The target is a TlpA family protein disulfide reductase from Thalassotalea.

Target sequence: MTKFFQRFGSMIFALAVSWCANAGSEPSEQLKSRLSALEGQVVYVDFWASWCGPCRQSFPWLNVMQAQYKSRGFTVLSVNVDAKKSFALAFLEEFPASFEVIYDPKGKIARQYDLRGMPSSFIVDRTGEVVATHVGFNEQKQQQYEQEIIALLK

Starting binder sequence: DWYIIEKVRLKNKKVYEIQLPEELKGLKEVGMNVEGINDNEIEVIFYVKPNVDAEEVKKIIRKYIEKLKKQ

Every structure and every change in binding described here is a computed prediction, not a measurement.

## Step 1: Y16W, V30Y

The binder's Tyr16 sits in a loop and Val30 in its second strand. The starting design has no reliable pose, so their contacts are unknown. The predicted interaction with the target benefits, and this variant becomes the baseline. Trp16 lies against the target's Ala110, Arg111 and Asp114, while Tyr30's backbone hydrogen-bonds to Arg56. Either edit could be what settles the pose.

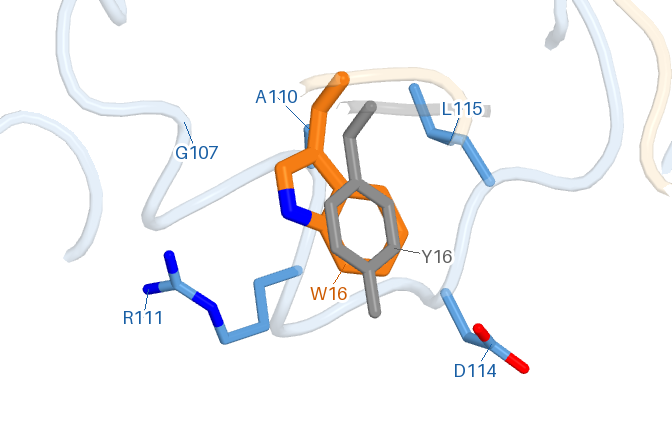
Y16W near the target's Ala110, Arg111 and Asp114, with the old side chain gray, the new one orange and target residues blue. Dashes in these pictures mark polar contacts in a single prediction; the text goes by what most predictions agree on, which may be fewer bonds.

## Step 2: W16F, K28E

Trp16 covers the target's Ala110, Arg111 and Asp114, and loop residue Lys28 touches its Glu94 and hydrogen-bonds through the backbone to Arg56. The takeaway is that predicted binding deteriorates, so the baseline stays. No dependable pose emerges. Placing Glu28 near the target's Glu94 may cause repulsion, though W16F could also contribute.

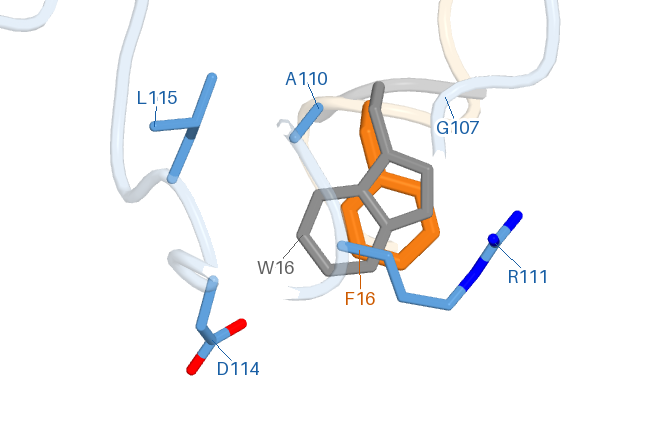
W16F beside the target's Ala110, Arg111 and Asp114.

## Step 3: I18V, K28I

Loop residue Ile18 makes a backbone hydrogen bond to the target's Trp51, and Lys28 meets its Arg56 and Glu94. Predicted affinity comes out about even with the baseline, which stands. Val18 only grazes Trp51, Ile28 finds no lasting partner, and the binder's Tyr30 loses its bond to Arg56. These contacts appear dispensable.

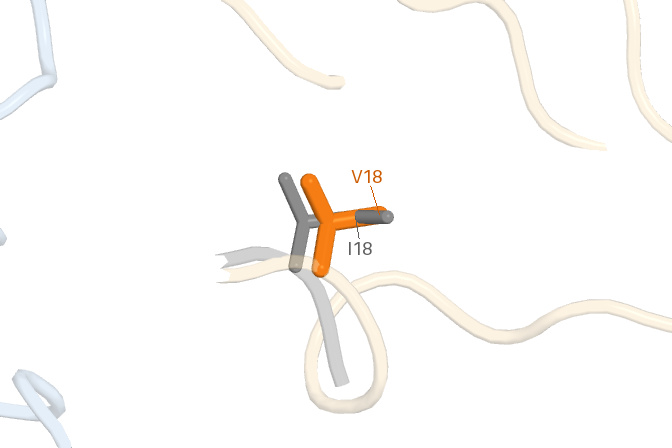
I18V, with no target residue near enough to draw.

## Step 4: L20I, K25A, N33E

In the binder's loop, Leu20 touches the target's Trp51 and Phe87, and Lys25 touches Phe87. Strand residue Asn33 brushes the target's Met118. Together the edits greatly boost predicted binding, and all are carried forward. Ile20 keeps only Trp51, Ala25 keeps Phe87, and Glu33 rests against the target's Pro54 and Pro119. The binder's Gln19 trades a hydrogen bond to Ala83 for one to Trp51. A closer fit is plausible, but no single edit can claim it.

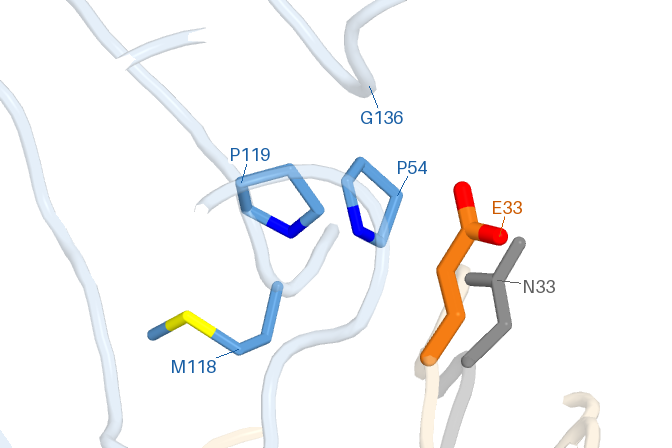
N33E among the target's Pro54, Met118 and Pro119.

## Step 5: E35D, D39E

Strand residue Glu35 skims the target's Arg116, Gly117 and Val135, while loop residue Asp39 forms a salt bridge with Arg116. After these edits, the binder is expected to bind as before, and neither is kept. Asp35 remains peripheral and Glu39 loses the bridge, suggesting that this charge pair adds little.

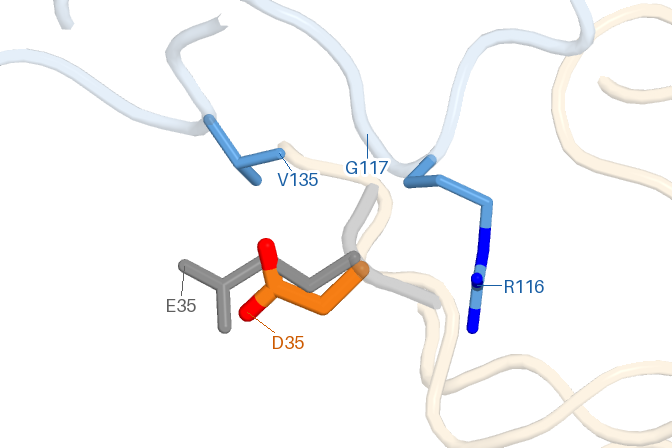
E35D near the target's Arg116, Gly117 and Val135.

## Step 6: Q19M, A25V

Gln19 hydrogen-bonds to the target's Trp51 and the backbone of Val81, and touches Ala83. Ala25 meets the target's Phe87. For this pair, predicted binding is far lower, and the baseline stays. Val25 still reaches Phe87, but Met19 has no stable contact. Losing glutamine's hydrogen-bonding amide is a likely cost, although the edits are not tested separately.

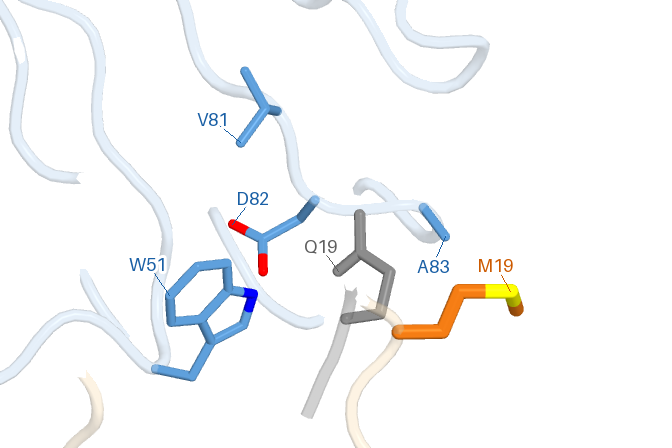
Q19M beside the target's Trp51, Val81 and Ala83.

## Step 7: G31V, V34I

On the strand, Gly31 just reaches the target's Trp51. Val34 leans on Trp51 and pairs backbone to backbone with the target's Met118. The modelled interaction benefits, making this the new baseline. Val31 meets the target's Gly53, Ile34 adds packing against Met118, and the binder's Tyr30 now touches Trp51. The added nonpolar contact probably outweighs the loss of Gln19's hydrogen bonds.

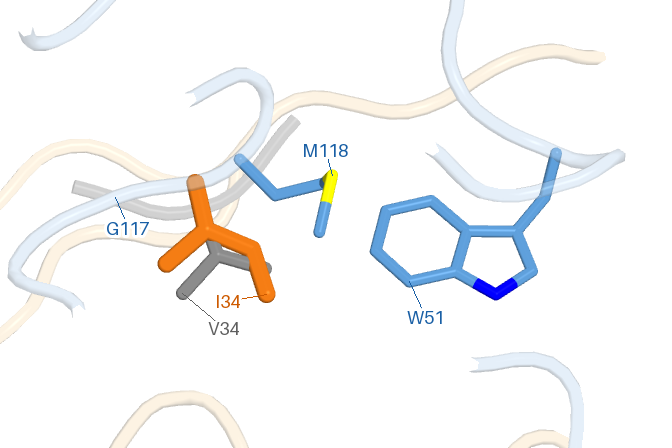
V34I with the target's Trp51, Gly117 and Met118.

## Step 8: A25Q, M32R

Ala25 touches the target's Phe87. Strand residue Met32 lies against the target's Trp51 and forms backbone hydrogen bonds with Trp51 and Gly53. The upshot is that predicted binding deteriorates sharply, and both edits are dropped. The new residues retain these contacts, and only Tyr30's contact with Trp51 disappears, which explains little. A charge may be unwelcome where methionine offers a nonpolar surface.

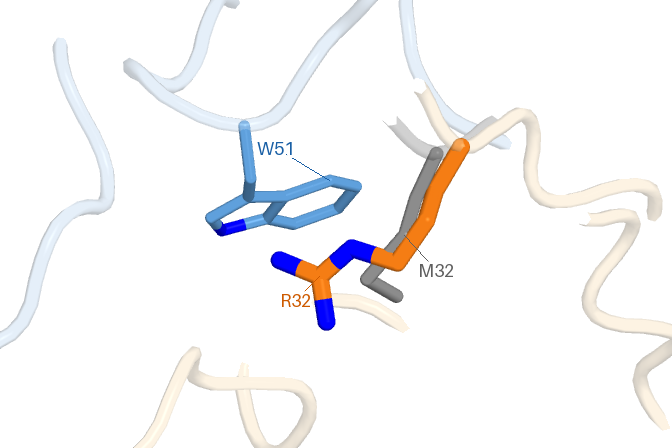
M32R beside the target's Trp51.

## Step 9: V15F, I34T

Loop residue Val15 rests on the target's Leu115, Arg116 and Gly117, and Ile34 on its Trp51 and Met118. Set against the baseline, predicted affinity comes out far behind, so nothing is kept. Phe15 reaches further, to the target's Trp51, Val81 and Met118. Thr34 gains a hydrogen bond to Met118's backbone but gives up its packing. Those gains may not repay the lost hydrophobic fit, or Phe15 may crowd the site.

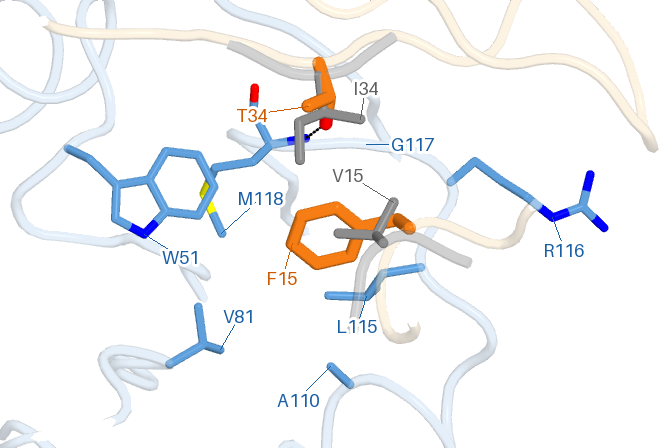
V15F and I34T around the target's Trp51, Leu115 and Met118.

## Step 10: V31I, E33P

Val31 touches the target's Gly53, and Glu33 its Pro54. In this binder, the pair greatly reduces predicted binding and is discarded. Ile31 still meets Gly53, but Pro33 leaves Pro54, the binder's Met32 loses its bond to Gly53, and Ile34 stops packing against Met118. Proline lacks a backbone NH and restricts backbone shape, so it probably distorts the strand.

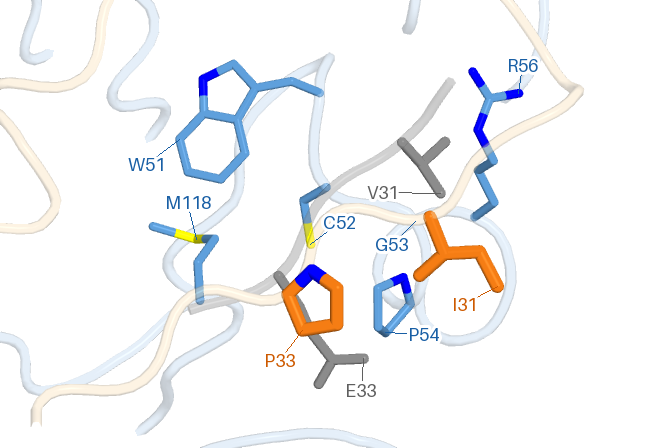
V31I and E33P near the target's Gly53, Pro54 and Met118.

## Step 11: W16P, I20M, A25Q

Trp16 covers the target's Ala110, Arg111 and Asp114, Ile20 touches its Trp51, and Ala25 its Phe87. After these edits, the binder likely binds as before, and the baseline stands. Pro16 keeps Ala110 and Arg111, while Met20 and Gln25 keep their partners. The binder's Lys14 gains a salt bridge to Asp114 as two others break. Tryptophan thus seems replaceable here, and Gln25's tolerance casts suspicion on M32R in step 8.

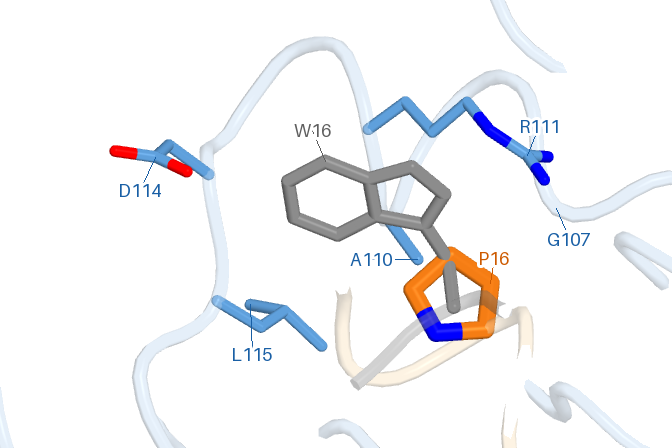
W16P beside the target's Ala110, Arg111 and Asp114.

## Step 12: A25Q, V31L

Ala25 meets the target's Phe87, and Val31 its Gly53. For this variant, computed binding is much lower, and the baseline stays. The binder has no trustworthy pose. Since Gln25 is tolerated in step 11, Leu31 is the likelier cause, perhaps because it is too long for the space beside Gly53.

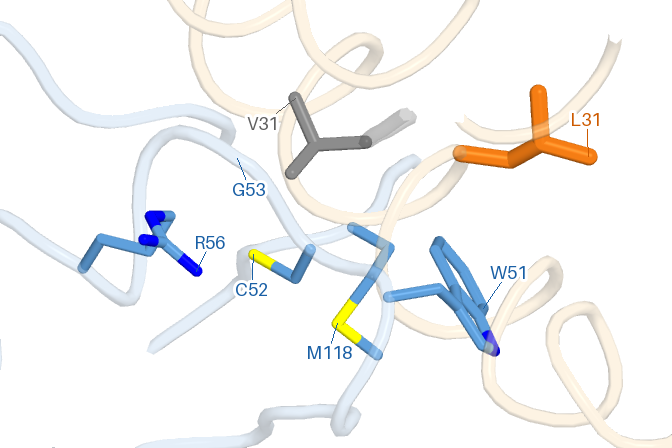
V31L laid onto the earlier design's pose, near the target's Trp51, Gly53 and Arg56.

## Step 13: E33F, E35Y

Glu33 rests on the target's Pro54, and Glu35 grazes its Arg116. The predicted interaction suffers badly, and neither edit is kept. With no reliable pose, there are no contacts to explain why. Two aromatic rings may crowd the strand, or the lost negative charges may matter.

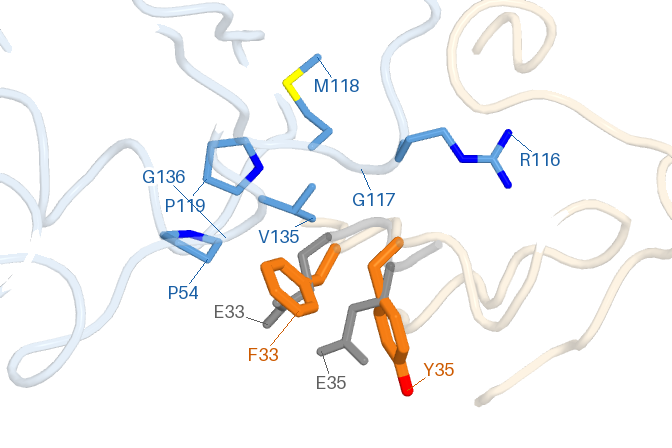
E33F and E35Y near the target's Pro54, Arg116 and Val135.

## Step 14: K14D, I34V

Loop residue Lys14 brushes the target's Asp114, and Ile34 packs against its Trp51 and Met118. The takeaway is a steep fall in predicted binding, so the baseline holds. Asp14 has no lasting contact and may be repelled by Asp114, which the binder's Trp16 also leaves. Val34 keeps the backbone pairing but loses the Met118 packing, consistent with isoleucine's extra carbon helping in step 7.

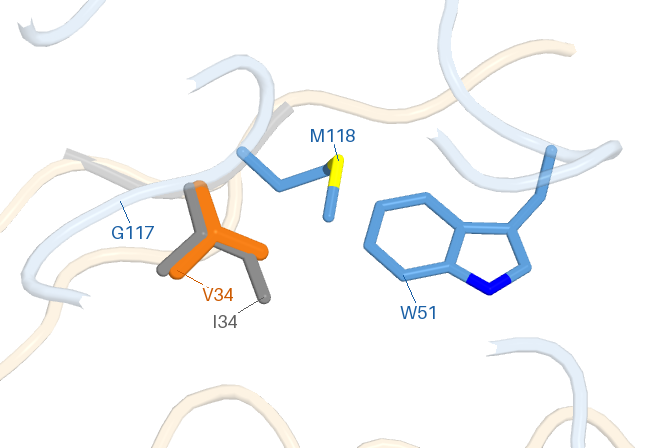
I34V with the target's Trp51, Gly117 and Met118.

## Step 15: I20M, G36S

Ile20 touches the target's Trp51, and strand residue Gly36 pairs with the backbone of its Arg116. Predicted affinity comes out ahead of the baseline, and both edits are carried forward. Met20 still meets Trp51. Ser36 keeps the pairing, rests against Arg116 and adds a hydrogen bond to its backbone, plausibly securing this end of the strand. The binder's Gln19 also regains its bonds to Trp51 and Val81, so the credit may be shared.

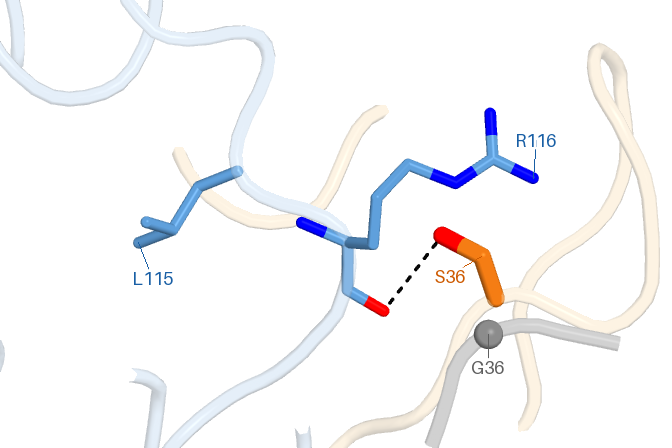
G36S beside the target's Leu115 and Arg116.

## Step 16: M32W, D39L

Met32 lies against the target's Trp51 and pairs with the backbone of Trp51 and Gly53, while Asp39 bridges to its Arg116. In this binder, the edits sharply reduce predicted binding and are dropped. Trp32 keeps methionine's contacts, but the binder's Gln19 and Val31 lose theirs with Trp51. Leu39 cannot form the bridge. As losing that bridge costs little in step 5, Trp32's bulk is the stronger suspect.

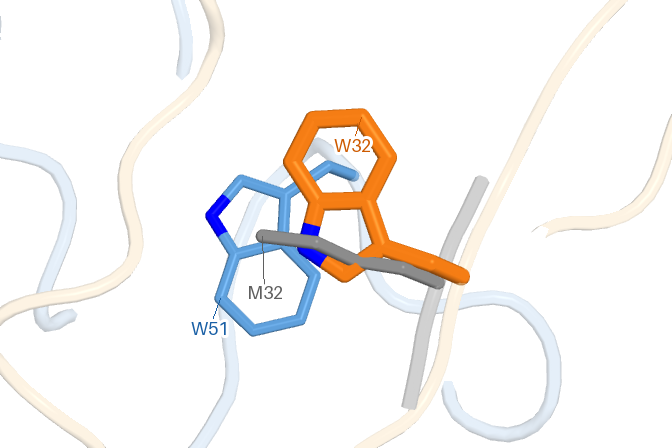
M32W beside the target's Trp51.

## Step 17: M32D, E35R

Met32 holds the target's Trp51 and Gly53, and Glu35 now rests on its Val135. After these edits, the binder likely binds far more loosely, and the baseline stays. Asp32 retains its contacts, but the binder's Gln19 and Val31 again lose theirs with Trp51. Arg35 leaves Val135 and only skims Arg116 and Gly117. Charge beside Trp51 and repulsion from Arg116 are both plausible costs.

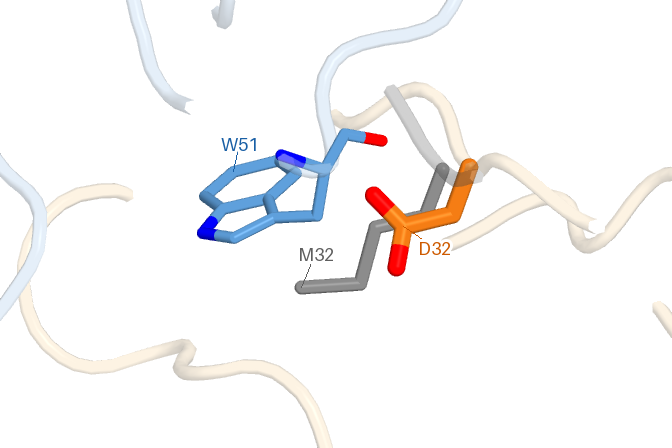
M32D beside the target's Trp51.

## What the predictions favor

The best design comes from step 15 and is predicted to bind far better than the start, with a confidently modelled interface. It carries Y16W, L20M, K25A, V30Y, G31V, N33E, V34I and G36S.

Final binder sequence: DWYIIEKVRLKNKKVWEIQMPEELAGLKEYVMEIESINDNEIEVIFYVKPNVDAEEVKKIIRKYIEKLKKQ

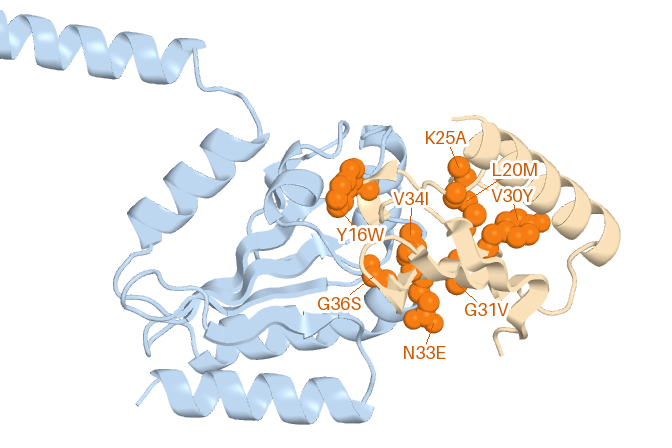
The final complex, with the target pale blue, the binder pale orange and side chains that differ from the start as orange spheres.

The predictions favor a binder strand, positions 31 to 36, that hydrogen-bonds to the target's backbone at Trp51, Gly53, Met118 and Arg116. Along it they prefer compact valine at 31, flexible nonpolar methionine at 32, glutamate at 33 against Pro54, isoleucine at 34 against Trp51 and Met118, and a small hydroxyl at 36. In the binder's loop, they favor valine at 15, a hydrogen-bonding amide at 19 and a nonpolar residue at 20. Tryptophan at 16 fits against the target's Ala110 and Arg111, though proline is tolerated, and the salt bridges from binder positions 28 and 39 seem optional.

Because every step combines edits, the cautions are inferences. The predictions disfavor proline within the strand, larger side chains at 31, charge or bulk at 32, aromatic rings at 33 and 35 together, smaller or polar residues at 34, and like charges facing the target's Glu94, Asp114 or Arg116.